Reviewing a minibinder for the PI3Kα adaptor-binding domain

A phenylalanine on a loop, beside a strand surface of valines and another phenylalanine, marks this site on the adaptor-binding domain (ABD) of human phosphatidylinositol 4,5-bisphosphate 3-kinase catalytic subunit alpha. All complexes here are modeled, and the binding outcomes are predicted from them rather than measured.

Target sequence: MPPRILVECLLPNGMIVTLECLREATLITIKHELFKEARKYPLHQLLQDESSYIFVSVTQEAEREEFFDETRRLCDLRLFQPFLKVIEPV

Starting 93-residue minibinder: ERVTVFDPELEPSDGITIKGRKIVPLDNGIAIIEQMRLKRIGNNYRLIIFARLIVEEKSGTVVETKDFFEFEIPESEIRAGRVTVTLDFNLPQ

The predicted pose of the binder on its target:
């Protein structure tokens, strides 16, 4: 995995934001940067505070995984593709 | 958006990753199947699709989004050679 990775992030309003992330970045840091970057887009957003959401993606083992432990690092998730989807957990 | 995602050439094996993008024309844009993973789970297969949607809205604005989708496909449908799934993108509206 290269030291910096482009990660596509899908927000609940359908918006895609691409972030350049360090491989060792935690999900906490990525989520904060994501919501900060989202404010730059011209769409009026009705997003809740970032604490209302978690990331979900697909692992190399073809499993959908919801990442409740946000201290995990990007490089340790073993994502199938550098893509993180933002959801409200149930 | 309803798309047909498989051709009869898919082999029923674990860990199939399909390279190459499949472009699906739509009335107001395209859907792009960027990656697919087929994994055998018992007598069924789990199909994971990463897909991108590029559409022009009535306003003339081009919207691009991407998502992943998960389906469970019976082996009988895989062996029949054509699998059709519906990809429901969440557009910003």
């Amino acid at each position: 995995m290269p030291p910096r990775i482009l990660v596509e992030c899908l927000l609940p309003n359908g918006m895609i934001v691409t972030l350049e992330c360090l491989r060792e970045a935690t999900l906490i840091t990525i989520k904060h940067e994501l919501f900060k970057e989202a404010r730059k887009y011209p769409l009026h957003q009705l997003l809740q505070d970032e604490s209302s959401y978690i990331f979900v993606s697909v692992t190399q083992e073809a499993e959908r995984e919801e990442f409740f432990d946000e201290t995990r690092r990007l490089c340790d998730l073993r994502l199938f593709q550098p893509f993180l989807k933002v959801i409200e957990p149930v | 958006e309803r798309v047909t995602v498989f051709d009869p050439e898919l082999e029923p094996s674990d860990g199939i990753t399909i390279k190459g993008r499949k472009i699906v024309p739509l009335d107001n844009g395209i859907a792009i199947i960027e990656q697919m993973r087929l994994k055998r789970i018992g007598n069924n297969y789990r199909l994971i699709i990463f897909a991108r949607l590029i559409v022009e809205e009535k306003s003339g604005t081009v919207v691009e989004t991407k998502d992943f989708f998960e389906f469970e496909i019976p082996e009988s449908e895989i062996r029949a050679g054509r699998v059709t799934v519906t990809l429901d993108f969440n557009l910003p509206q």

The binder's Ile48, Phe50 and Phe68 cover the hydrophobic patch around target Val58, Phe80 and Phe83, while salt bridges reach target Glu8, Glu63 and Lys85. Each design is made from the template, meaning the best binder so far, and all mutations are in the binder.

Between the template and the D67E, F68T, N90K design, the template is predicted to be the far better binder. Binder Phe68 lies against target Val56, Ser57, Val58, Arg64, Phe83 and Lys85, a surface threonine is probably too small to cover. The design cannot be placed reliably, so neither its contacts nor the mutation responsible can be identified.

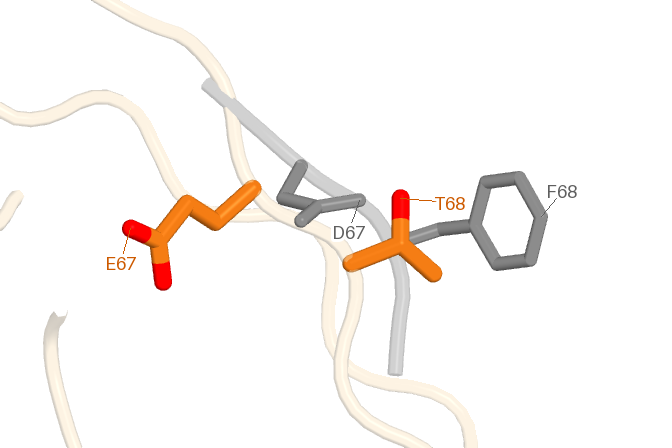
F68T and D67E, with the old binder overlaid on the new pose, old side chains gray, new ones orange, and no target residue (blue in other close-ups) near enough to draw. These views use one predicted model apiece and draw its polar contacts as dashes; the text counts only contacts that most of the models share.

With S13D, T61S and P92A, predicted binding drops slightly. Of these positions only 92 contacts the target, where alanine still meets Gly14 and adds Met15. Binder Thr65 loses its hydrogen bond to the target's Gly14 backbone, though that alone may not explain the decline.

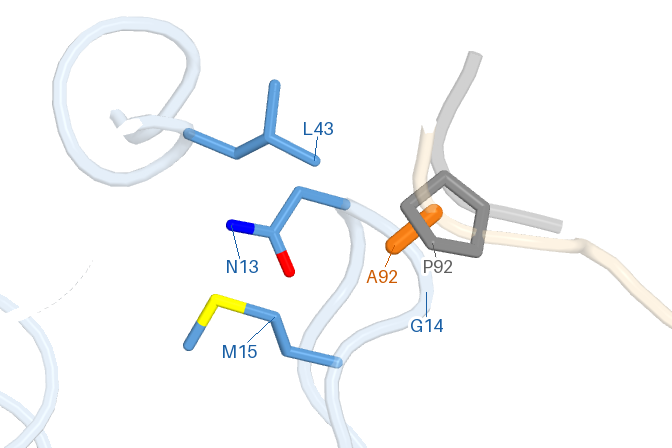
P92A with target Asn13, Gly14, Met15 and Leu43.

When T17A, K39F and N90V are modeled, the complex is about as stable as before. Binder Phe39 keeps contact with target Ala62 but cannot make lysine's salt bridge to Glu63, and binder Val90 trades a hydrogen bond to target Pro12 for contact with Gly14. New packing elsewhere, including binder Ile16 against target Phe80, may offset the polar losses. The template stays.

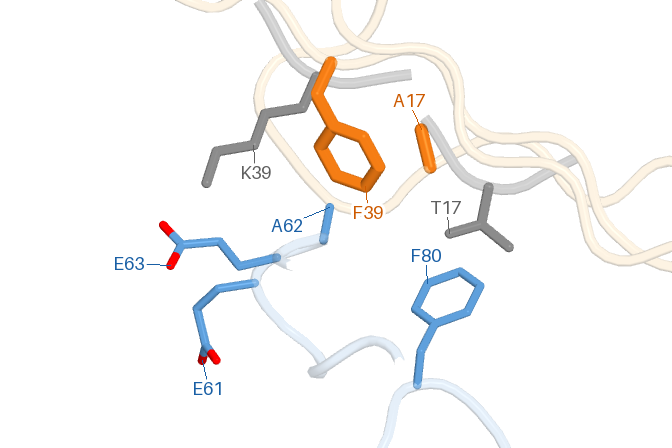
K39F and T17A with target Glu61, Ala62, Glu63 and Phe80.

The E34T, R52S, F68S design is predicted to bind far less tightly than the template. Binder Ser52 loses the salt bridge to target Glu8, and Ser68 retains only contact with target Phe83 and a backbone hydrogen bond to Lys85. Losing both charge pairing and hydrophobic coverage is the likely cost.

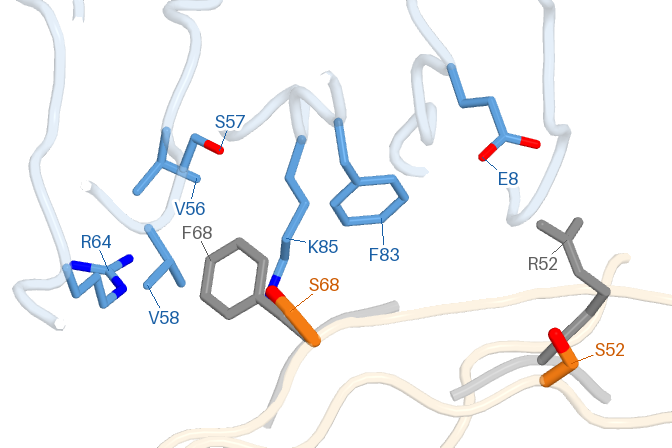
F68S and R52S with target Glu8, Val58, Phe83, Lys85 and their neighbors.

The binder with I48Y, F68Y and L91S is expected to underperform the template. Both tyrosines hydrogen-bond to target Arg64, but Tyr68 no longer reaches target Val56 and Ser57, and binder Arg46 and Thr65 lose their bonds to the target backbone. Accommodating the larger, more polar side chains may disturb the surrounding fit.

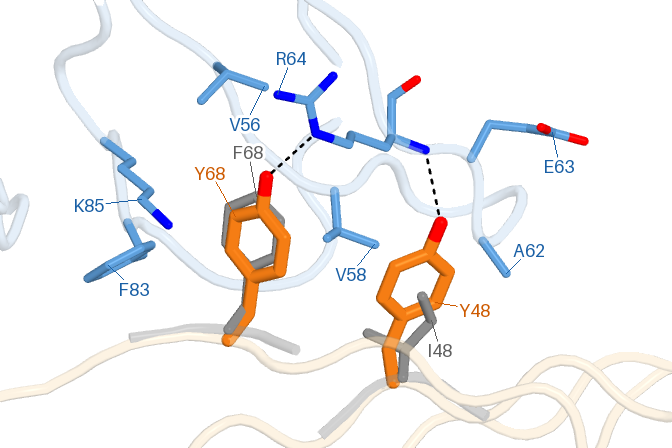
F68Y and I48Y with target residues including Val56, Val58, Ala62 and Arg64.

The computed affinity with S13K, T65S and D67N roughly equals that of the template, which is kept. Binder Asn67 stays against target Leu10 and replaces the salt bridge to Lys85 with a hydrogen bond, suggesting that a neutral polar partner suffices. Binder Ser65 gives up the bond to target Gly14 with no evident net cost.

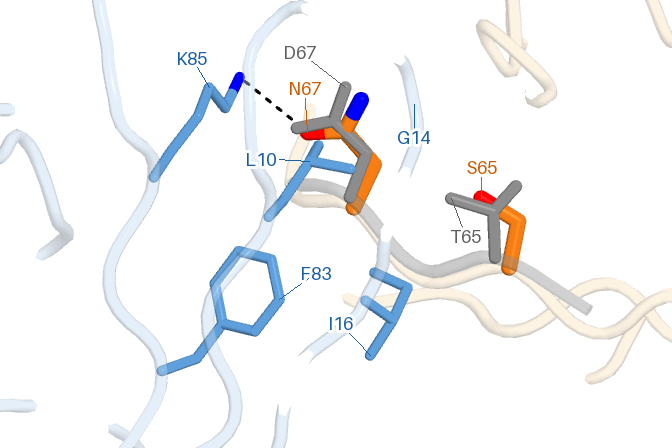
D67N and T65S with target Leu10, Gly14, Ile16, Phe83 and Lys85.

Of the T17M, T65M, F68S design and the template, the predictions favor the template by a wide margin. No dependable arrangement of the complex emerges. The methionines may contribute, but a small polar residue at binder position 68 again accompanies a large loss, pointing to the missing ring.

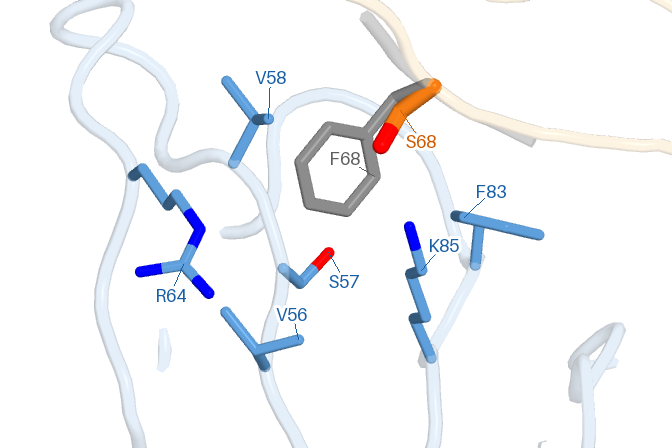
F68S with target Val56, Ser57, Val58, Arg64, Phe83 and Lys85.

Given T17V, Q35K and R37K, predicted binding rises slightly, and this design becomes the template. Binder Lys35 rests against target Phe80 and Gln81, without glutamine's hydrogen bond to the latter. Binder Lys37 preserves arginine's contacts with target Phe80 and the Gln60 backbone and adds Ala62. Lysine's flexible hydrocarbon stem may suit this partly nonpolar edge, though no single mutation can be credited.

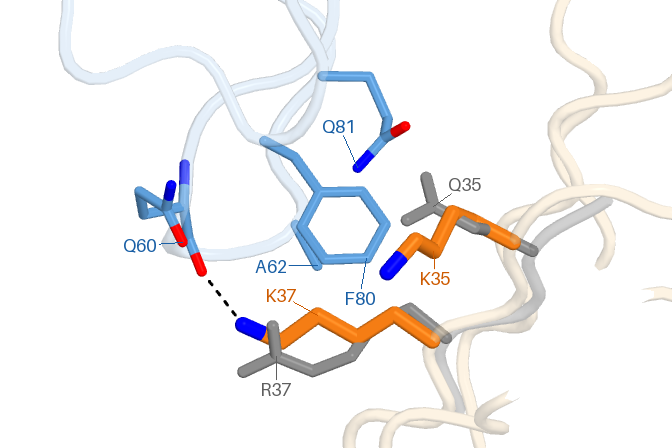
R37K and Q35K with target Gln60, Ala62, Phe80 and Gln81.

Modeling K39R, F50Y and D67K greatly destabilizes the complex and leaves its geometry uncertain. The old contacts suggest reasons: D67K puts a positive charge where aspartate pairs with target Lys85, and F50Y adds a hydroxyl to a ring lying among target Val58, Phe80, Gln81 and Phe83. Neither effect is separable from K39R.

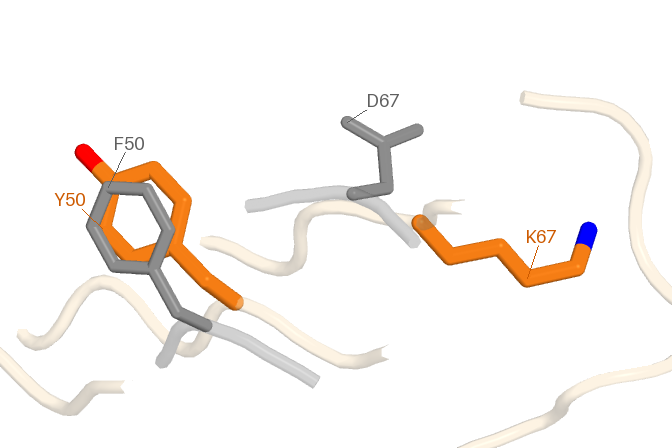
F50Y and D67K, with the old binder overlaid on the new pose and no target residue near enough to draw.

The R21P, I30R, L38Q design is computed to bind slightly more tightly than the template and replaces it. None of these positions holds a lasting target contact before or after, and binder Lys39 loses its hydrogen bond to the target's Glu61 backbone. The contacts do not explain the gain.

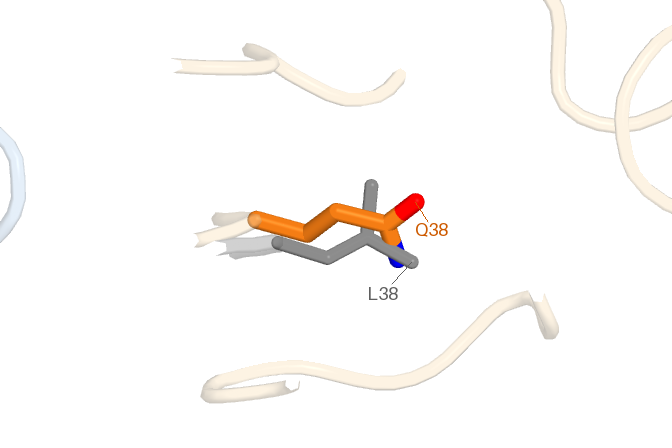
L38Q, with no target residue near enough to draw.

The binder with D7L, T65S and N90H roughly matches the template in predicted binding and is not carried forward. Binder His90 keeps the hydrogen bond to the target's Pro12 backbone and adds contact with Asn13 and Gly14, while binder Ser65 loses its bond to target Gly14. These changes may cancel.

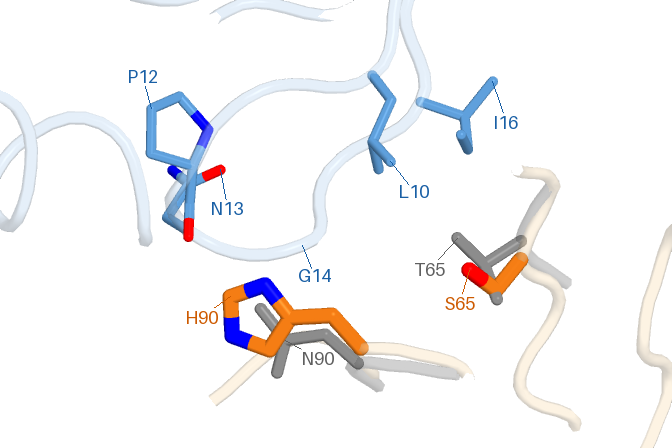
N90H and T65S with target Leu10, Pro12, Asn13, Gly14 and Ile16.

The predicted affinity conferred by D7L, E11V and G81K exceeds that of the template, making this design the new one. All three sit in binder loops that do not consistently touch the target in either version. An effect on loop conformation or overall charge is possible, but the contacts offer no explanation.

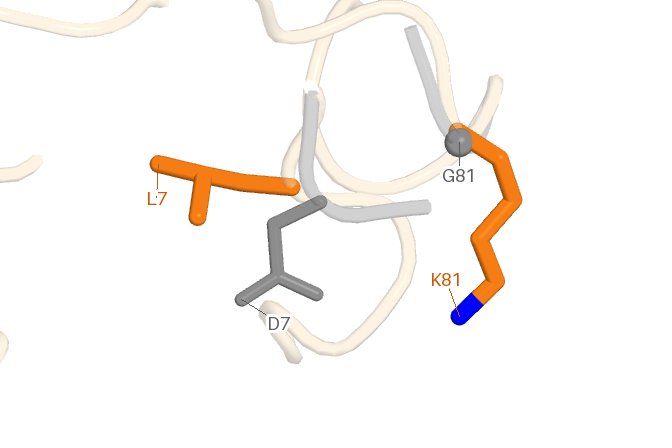
D7L and G81K, with no target residue near enough to draw.

Between the template and the R46A, N90Y, P92V design, the better predicted binder is the template. Alanine removes binder Arg46's salt bridge to target Glu63 and its hydrogen bond to the Ala62 backbone. Binder Tyr90 and Val92 both meet target Asn13, but the bond to target Pro12 is gone. Since earlier designs lose that bond without a net penalty, R46A is the likelier cause, though it is not tested alone.

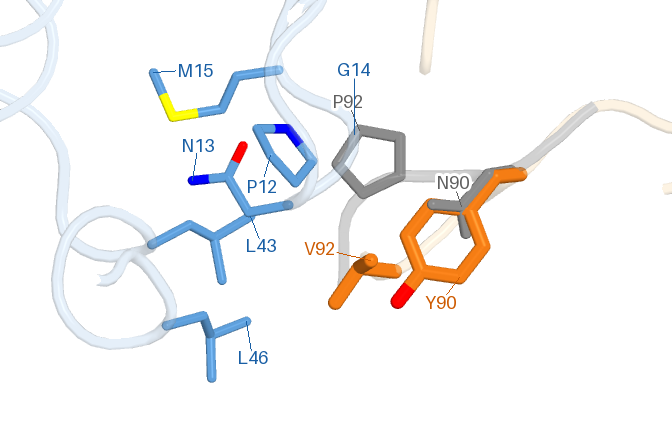
P92V and N90Y with target residues including Pro12, Asn13, Gly14 and Met15.

With I16P, K35G and N90I, predicted binding stays about level, and the template is retained. Binder Gly35 only grazes target Phe80 and Gln81, Pro16 brushes target Phe80, and Ile90 cannot keep asparagine's hydrogen bond to target Pro12. Added contact between binder Lys37 and target Gln60 may compensate.

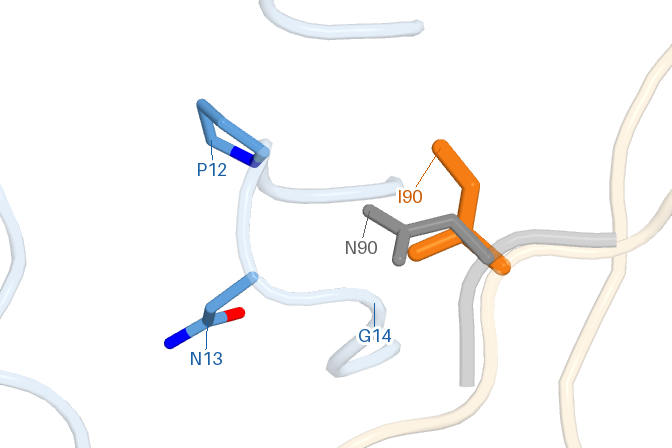
N90I with target Pro12, Asn13 and Gly14.

The best design overall combines T17V, Q35K and R37K with R21P, I30R and L38Q and with D7L, E11V and G81K. It is predicted to bind far better than the starting minibinder, and its interface is modeled with confidence.

Final sequence: ERVTVFLPELVPSDGIVIKGPKIVPLDNGRAIIEKMKQKRIGNNYRLIIFARLIVEEKSGTVVETKDFFEFEIPESEIRAKRVTVTLDFNLPQ

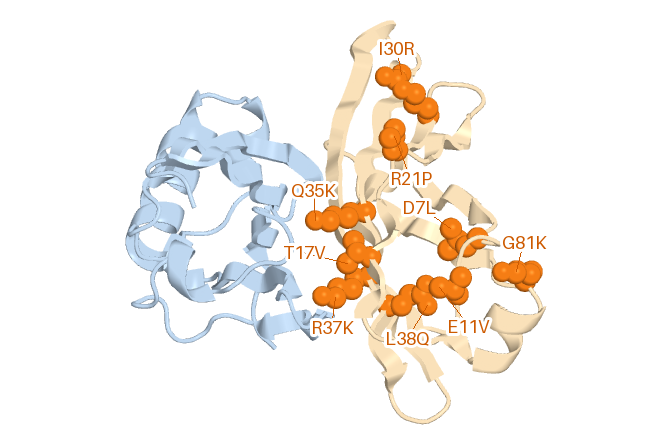
The final complex, with the target pale blue, the binder pale orange and side chains that differ from the start as orange spheres.

The predictions favor a hydrophobic center of binder Ile48, Phe50 and especially Phe68 over target Val58, Phe83 and their neighbors. Around it they favor arginines at binder positions 46 and 52 and lysine at 66, facing target Glu63 and Glu8, aspartate or asparagine at 67, facing target Lys85, and a long basic side chain at 37, reaching the target's Gln60 backbone. Binder positions 35, 39, 65 and 90 appear more tolerant, and mutations away from the interface can help. The changes to avoid, each seen only alongside other mutations, are small polar residues at 68, tyrosines in the hydrophobic center, a positive charge at 67, and short side chains in place of Arg46 or Arg52.